# Nanobody variants against acylphosphatase

Target, acylphosphatase: MKTLLVRISGKVQGVWYRGWTVETAKGLGLAGWVRNRADGTVEALFHGPEAAVEAMLIACRGGPPSARVDDLRVTPVAAPDQPGFSQKPSL

Starting nanobody, numbered sequentially along the chain: QLQLQESGPGLVKPSETLSLTCTVSGGSVLVSGYSSGWIRQPPGKGLEWIGDIYSHRIKLYNPSLENRVTISVDTSKNQFSLKLSSVTAADTAVYYCARSKSRFGPSLDFDVRGQGTLVTVSS

Predicted structure:
Amino acid sequence: MKTLLVRISGKVQGVWYRGWTVETAKGLGLAGWVRNRADGTVEALFHGPEAAVEAMLIACRGGPPSARVDDLRVTPVAAPDQPGFSQKPSL
Amino acid sequence: QLQLQESGPGLVKPSETLSLTCTVSGGSVLVSGYSSGWIRQPPGKGLEWIGDIYSHRIKLYNPSLENRVTISVDTSKNQFSLKLSSVTAADTAVYYCARSKSRFGPSLDFDVRGQGTLVTVSS
Repeated sequence: MKTLLVRISGKVQGVWYRGWTVETAKGLGLAGWVRNRADGTVEALFHGPEAAVEAMLIACRGGPPSARVDDLRVTPVAAPDQPGFSQKPSL
Repeated sequence: QLQLQESGPGLVKPSETLSLTCTVSGGSVLVSGYSSGWIRQPPGKGLEWIGDIYSHRIKLYNPSLENRVTISVDTSKNQFSLKLSSVTAADTAVYYCARSKSRFGPSLDFDVRGQGTLVTVSS
């Protein structure tokens, strides 16, 4: 099991990134969350089997069709408190 | 043969930025299935993982250093680099660049490592 916090930079807000993230993470069986940040980035937490988390990060390099992903900055973190995958309020 | 060599200043003043470059020879800096990364060993202590860059340009960082560390790659020079900002005496260590199989997590288990370069943070 891996838990990674991801900050995604580029043209990633207003392009359905969060909705796409929820669908993709659920399809991979991941727990966690996704949200917008005030600095224009998307922040996400992914928790699950190593292969599924890796697949999710690779998918995030592409994102939904309207997105342009410039950078992914990743750190390992503690597992989430709750099961499932959701959108969180923007910060 | 794949070889990695660290270069950069051996002395850095407190509050400044530590900057190192790893030159890769005998292979490419970005290879599918592998990561290129940085580790360090403070005097008298064990190895500490700093961070990795992967062939997809995903960058994974030690959470204790994340707000001060940046790893970048220059494929035209076959090099990758480390910048660690706002250094203190605690950042004095031997710094190594390394090649590892991709793990998407902290790793001190590497296939190839450089010789290491001592960086001292001192006034």

All structures and binding effects here are computed rather than measured, so they may be mistaken.

1. F104K, in the binder's CDR3, ranks far lower than the starting sequence. The phenylalanine lies against target helix residues E54 and L57, and with lysine the calculation finds no reliable binding pose. A positive charge might seem to suit target E54, but the result suggests that nonpolar packing matters more here. The start remains the parent sequence, the design on which the next mutations are made.

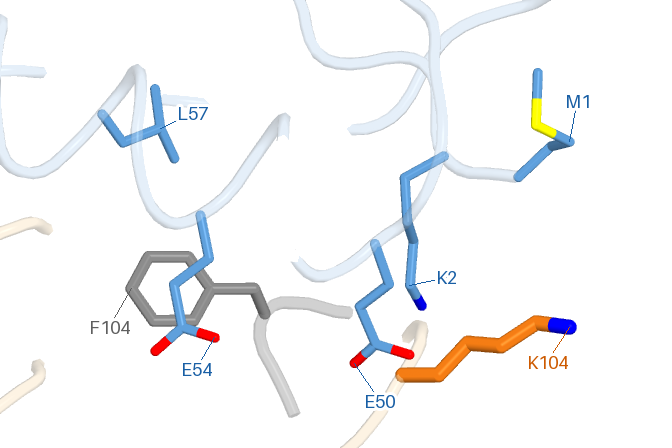
F104K laid onto the earlier pose near target K2, E50, E54 and L57, with the old side chain gray, the new one orange and target residues blue. Each close-up shows one of several predicted models, with close polar atoms joined by dashes; some don't hold up in repeat predictions, and the text doesn't count them.

2. S55D in CDR2 and S102K in CDR3 together rank far higher. Neither serine has a steady target contact. D55 forms a salt bridge with target R61, while K102 still has no steady partner. Binder R57 also gains hydrogen bonds to the backbone of target R61 and L72, although binder H56 and P106 lose their packing on target I58 and P76, respectively. The new charge pair is the likeliest explanation, but neither mutation is tested alone. Both are carried forward.

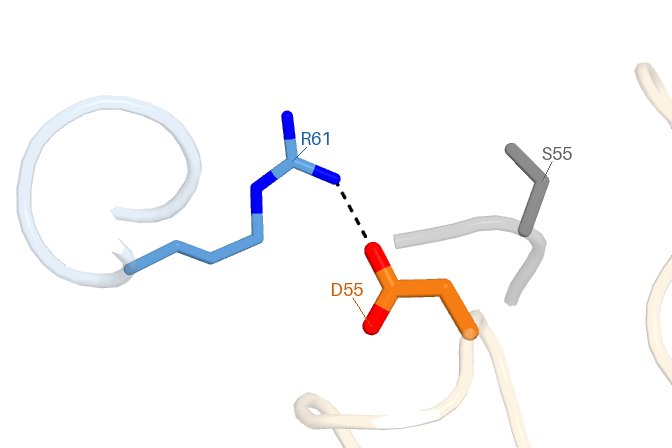
S55D beside target R61.

3. R57E with F104D is strongly disfavored by the calculation. In the parent sequence, CDR2 residue R57 contacts target R61 and L72, while F104 rests on target L4, E54 and L57 and bonds through its backbone to target K2. The variant cannot be placed with confidence. Both new carboxylates would sit near target acids, D70 and E54 respectively, so repulsion may add to the loss of packing.

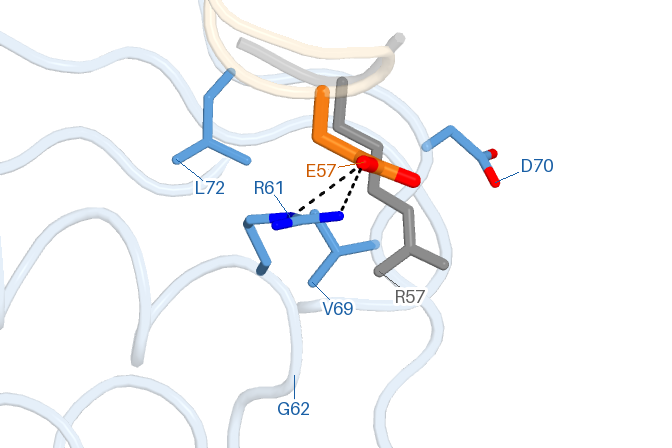
R57E with target R61, V69, D70 and L72.

4. Y54N in CDR2 and P106M in CDR3 rank far below the parent sequence. N54 keeps the tyrosine's hydrogen bond to target E54, and M106 packs against target P76, which the proline only grazes. However, the pose shifts. Binder H56 gains packing on target E54 and I58, but binder D55 loses its salt bridge and ends up near the like charge of target E54. Binder R57 also loses its hydrogen bonds. These indirect losses probably outweigh the added packing.

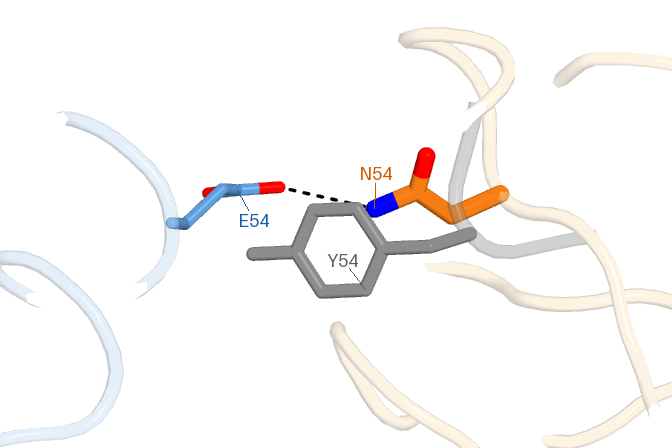
Y54N beside target E54, with the old binder laid onto the new pose.

5. The calculation strongly disfavors D55E with I58T, both in CDR2. Before the change, D55 pairs with target R61 and binder I58 nestles against target L57, R61 and L72. Afterward, no dependable complex emerges. Glutamate keeps the charge but reaches farther, and threonine puts a smaller, polar group into a largely nonpolar contact. Either could be responsible.

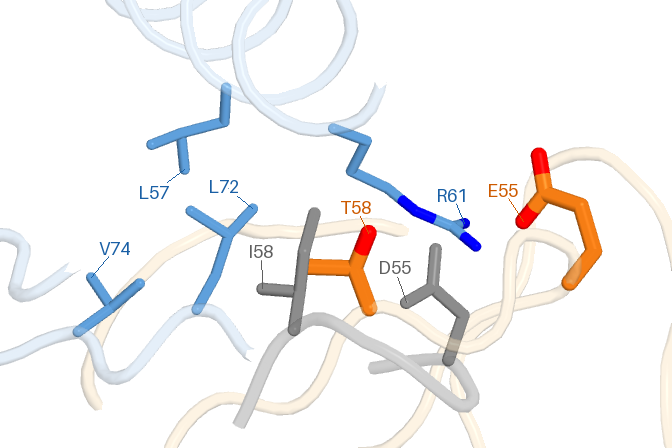
I58T and D55E among target L57, R61, L72 and V74.

6. Y61D in CDR2, paired with F104W, ranks much lower. D61 gains a salt bridge to target R73 but gives up the tyrosine's packing on that residue and its backbone hydrogen bond with target V74. Binder framework residue E66 also loses contacts with target R73 and T75. W104 still covers target E54 and L57, though no longer L4. Even with another new salt bridge, from binder K102 to target E54, charge pairing apparently does not replace the lost packing and backbone bonds.

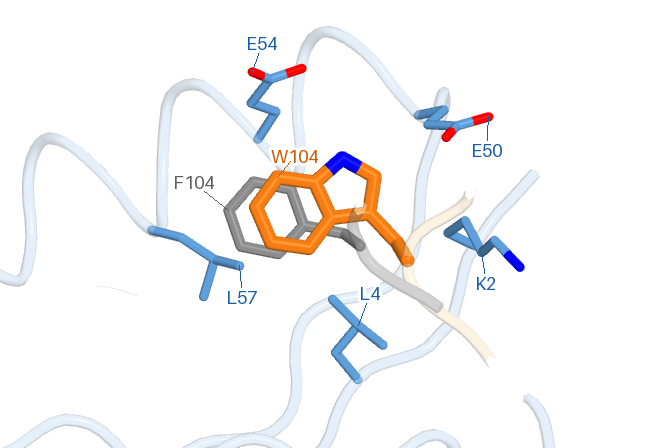
F104W with target K2, L4, E50, E54 and L57.

7. On its own, binder I58A ranks far lower. Alanine removes most of the side chain that fits against target L57, R61 and L72, and the modelled pose becomes uncertain. This single mutation is good evidence that the position needs nonpolar bulk, and it suggests that I58T could have contributed to the result in round 5.

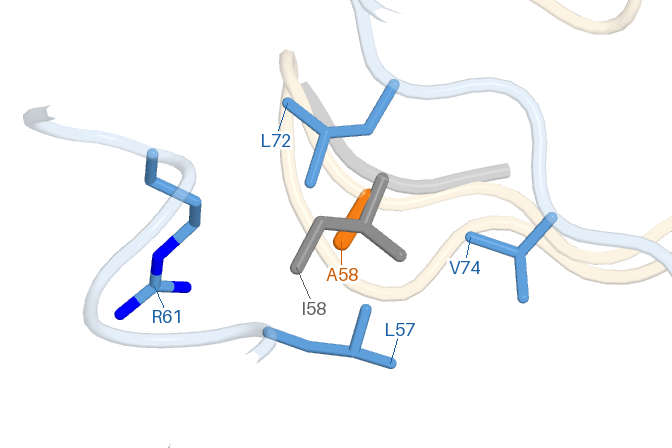
I58A facing target L57, R61, L72 and V74.

8. R57Y plus Y61Q is heavily disfavored by the calculation. Both positions keep their backbone pairing with the target strand. Y57 packs against target R61 and V69 but lacks the arginine's hydrogen bond to the R61 backbone. Q61 stays against target R73 and adds hydrogen bonds to R73 and T75, while binder E66 loses contacts with those same residues. These mixed changes do not clearly explain so large a drop.

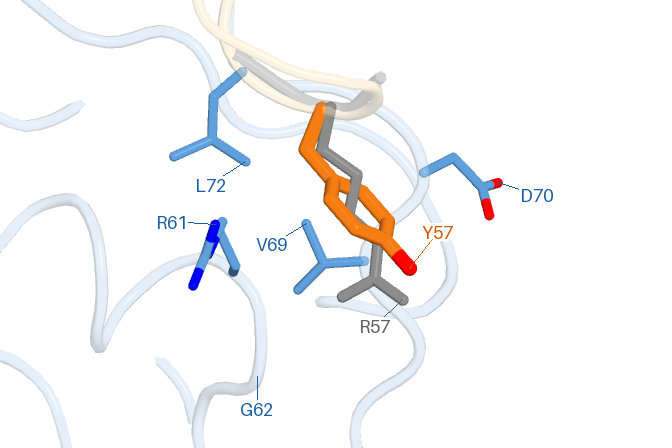
R57Y near target R61, V69, D70 and L72.

9. R57K ranks higher than the parent sequence. Lysine preserves the hydrogen bond to the backbone of target R61 and the main-chain pairing with target L72. It adds a hydrogen bond to the backbone of target V69, and its packing moves from target R61 to V69. An amine on a flexible chain may fit these backbone carbonyls better than arginine's broad guanidinium. K57 is carried forward.

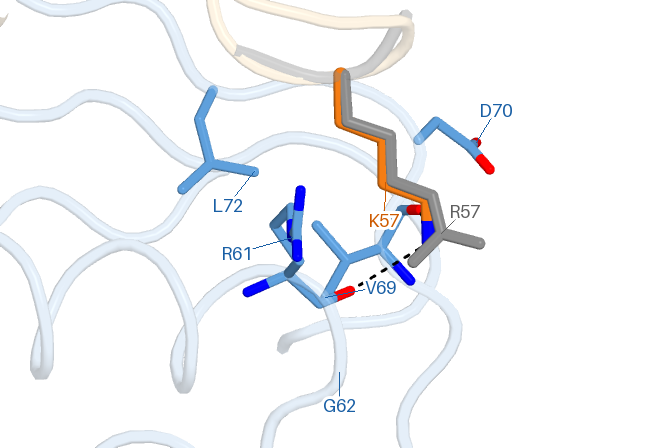
R57K alongside target R61, G62, V69 and L72.

10. The calculation favors H56E in CDR2 combined with F104V. H56 has no steady contact in the parent sequence, whereas E56 joins D55 in forming salt bridges to target R61. V104 packs against target E50 and E54, giving up the phenylalanine's contacts with target K2, L4 and L57. Binder Y54 and D55 gain packing, while K57 loses its bond to the target R61 backbone. The added salt bridge is a plausible cause, but valine's share cannot be separated out. Both mutations enter the parent sequence.

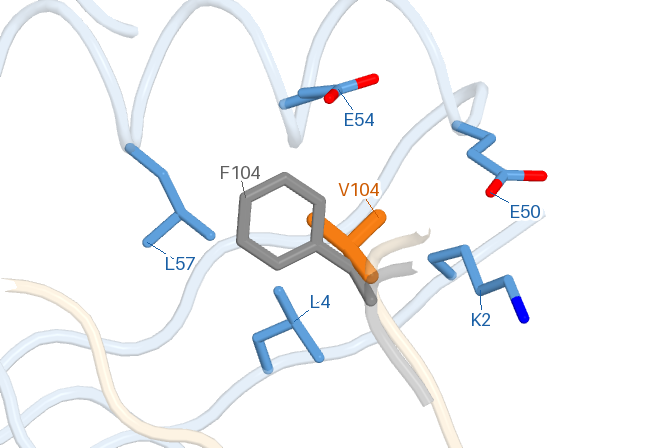
F104V among target L4, E50, E54 and L57.

11. Y54H with E56Q ranks lower. Y54 packs against and hydrogen-bonds to target E54, and E56 pairs with target R61, but neither replacement holds a steady contact. Histidine has less reach than tyrosine, and glutamine lacks the negative charge. The contacts that binder K57 and V104 pick up seem insufficient to offset these losses along the target helix.

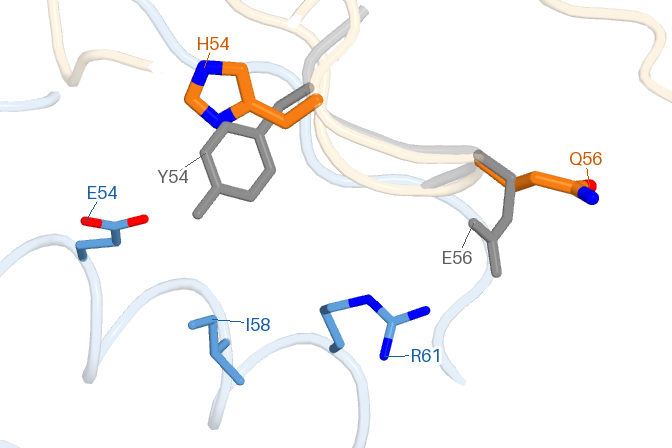
Y54H and E56Q with target E54, I58 and R61.

12. Y61R together with V104E ranks far lower. In the parent sequence, Y61 lies on target R73 and V104 on target E50 and E54, but the variant yields no trustworthy pose. Each mutation would put a charge beside the same charge on the target, making repulsion a reasonable suspect at both sites.

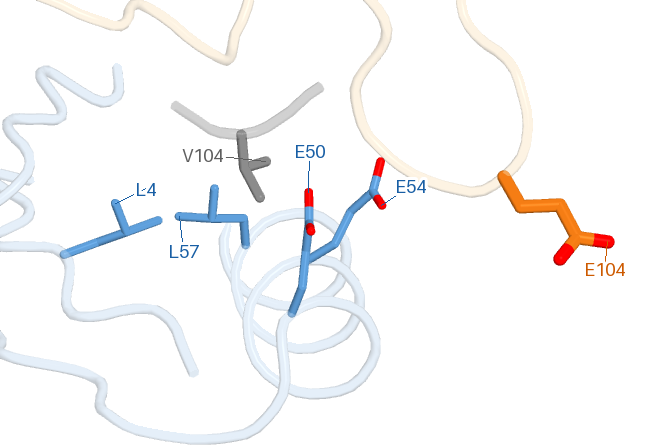
V104E laid onto the earlier pose near target L4, E50, E54 and L57.

13. Y61R alone is disfavored by the calculation. The arginine keeps the packing on target R73 and the backbone bond with target V74, and even adds a hydrogen bond to target T75. Its positive charge, however, sits close to target R73, which is the likely cost. Binder P106 also loses its packing on target P76. The drop is smaller than in round 12, implying that V104E does further harm there.

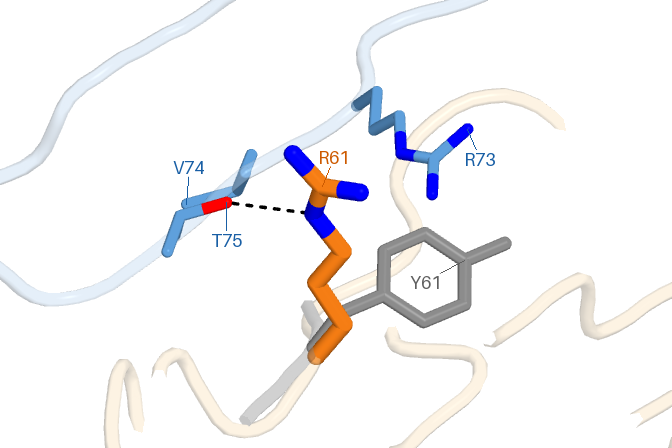
Y61R beside target R73, V74 and T75.

14. Combining Y54N and Y61F gives a variant that ranks much lower. The parent's tyrosines contact target E54 and target R73 and V74, respectively, and without them the model settles on no convincing arrangement. Phenylalanine should be able to keep ring packing and backbone bonding, and Y54N also appears in the large drop of round 4. Suspicion therefore leans toward Y54N, although it is never tested alone.

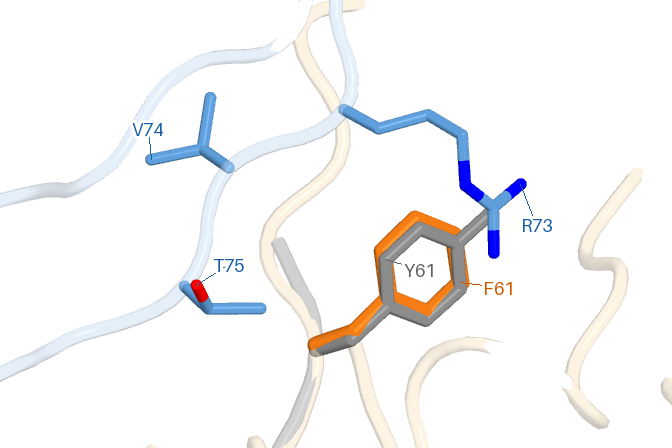
Y61F with target R73, V74 and T75.

15. E56Y and K57F are strongly disfavored by the calculation. E56 supplies a salt bridge to target R61, and K57 hydrogen-bonds to the backbone of target V69 and L72. With the aromatic pair, the binder's placement is unresolved. Tyrosine lacks the charge and phenylalanine has no side-chain donor, so lost polar contacts, perhaps with crowding, may explain the result.

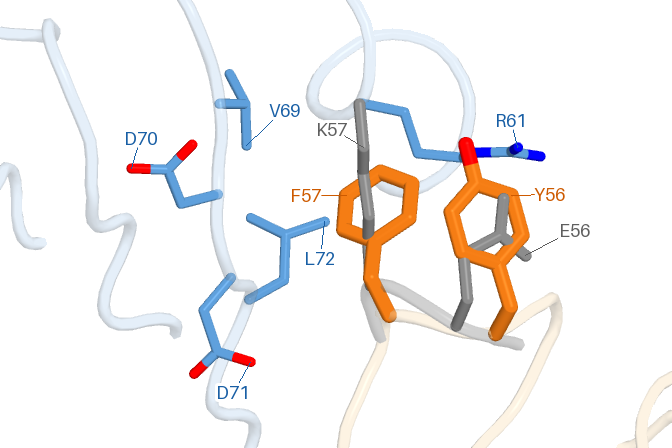
K57F and E56Y near target R61, V69, D71 and L72.

16. V104H with P106I, both in CDR3, ranks below the parent sequence. H104 stays against target E54 and forms hydrogen bonds to it and, through its backbone, to target K2, but loses valine's packing on target E50. I106 only brushes target P76, where proline packs. The new hydrogen bonds appear not to repay the lost packing, and removing proline may also loosen the loop.

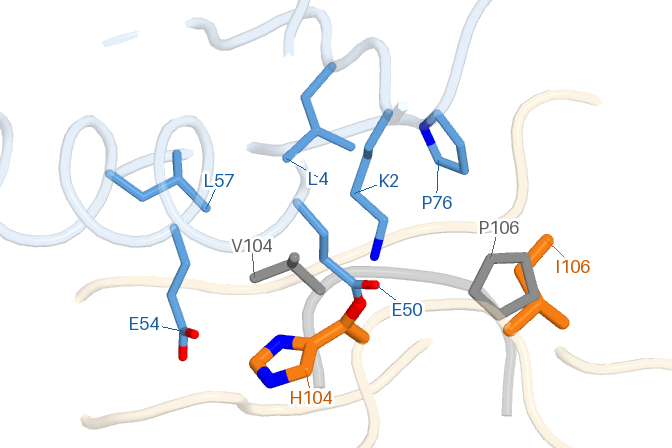
V104H and P106I with target K2, E50, E54 and P76.

17. R103K in CDR3 ranks about level with the parent sequence. The arginine sits near the like charge of target K2, while lysine makes only glancing contact with target E50, and binder P106 loses its packing on target P76. Exchanging one positive side chain for another seems to matter little here, and the mutation is not kept.

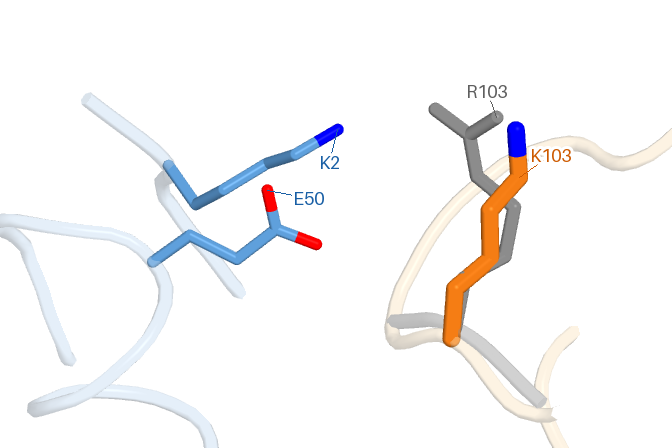
R103K near target K2 and E50.

The best design overall comes from round 10. It carries S55D, H56E, R57K, S102K and F104V, ranks far higher than the start, and has a confidently predicted interface.

Final sequence: QLQLQESGPGLVKPSETLSLTCTVSGGSVLVSGYSSGWIRQPPGKGLEWIGDIYDEKIKLYNPSLENRVTISVDTSKNQFSLKLSSVTAADTAVYYCARSKKRVGPSLDFDVRGQGTLVTVSS

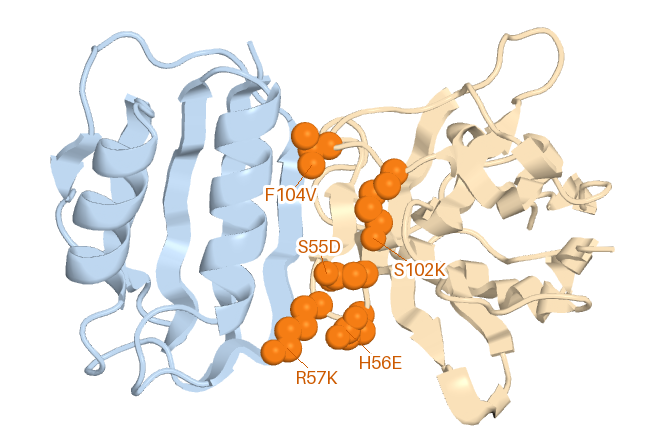
The whole final complex, with the target pale blue, the binder pale orange and side chains that differ from the start as orange spheres.

The predictions favor a binder whose CDR2 runs along the target strand, with binder positions 57, 59 and 61 pairing backbone to backbone with target L72 and V74. Within that stretch, they favor lysine at 57 to reach the target backbone, isoleucine's nonpolar bulk at 58, and tyrosine at 61 against target R73. Facing the helix, they favor acids at binder 55 and 56 around target R61, and tyrosine at 54 against target E54. Binder 104 is best served by a nonpolar residue such as valine or phenylalanine, and proline is retained at 106 against target P76.

Several modelled contacts are never tested by mutation. Binder K59 forms a salt bridge with target D71, binder L60 rests on target V74, and framework residues W49 and P63 meet target P76.

The clearest things to avoid, each shown by a single mutation, are alanine at binder 58, arginine at 61 and lysine at 104. Paired mutations also argue against acids at 104, shorter side chains at 54, and acidic or aromatic residues at 57. Extra salt bridges and hydrogen bonds tend to be favored only when the existing CDR2 packing and backbone pairing survive, and even then they do not guarantee a higher rank.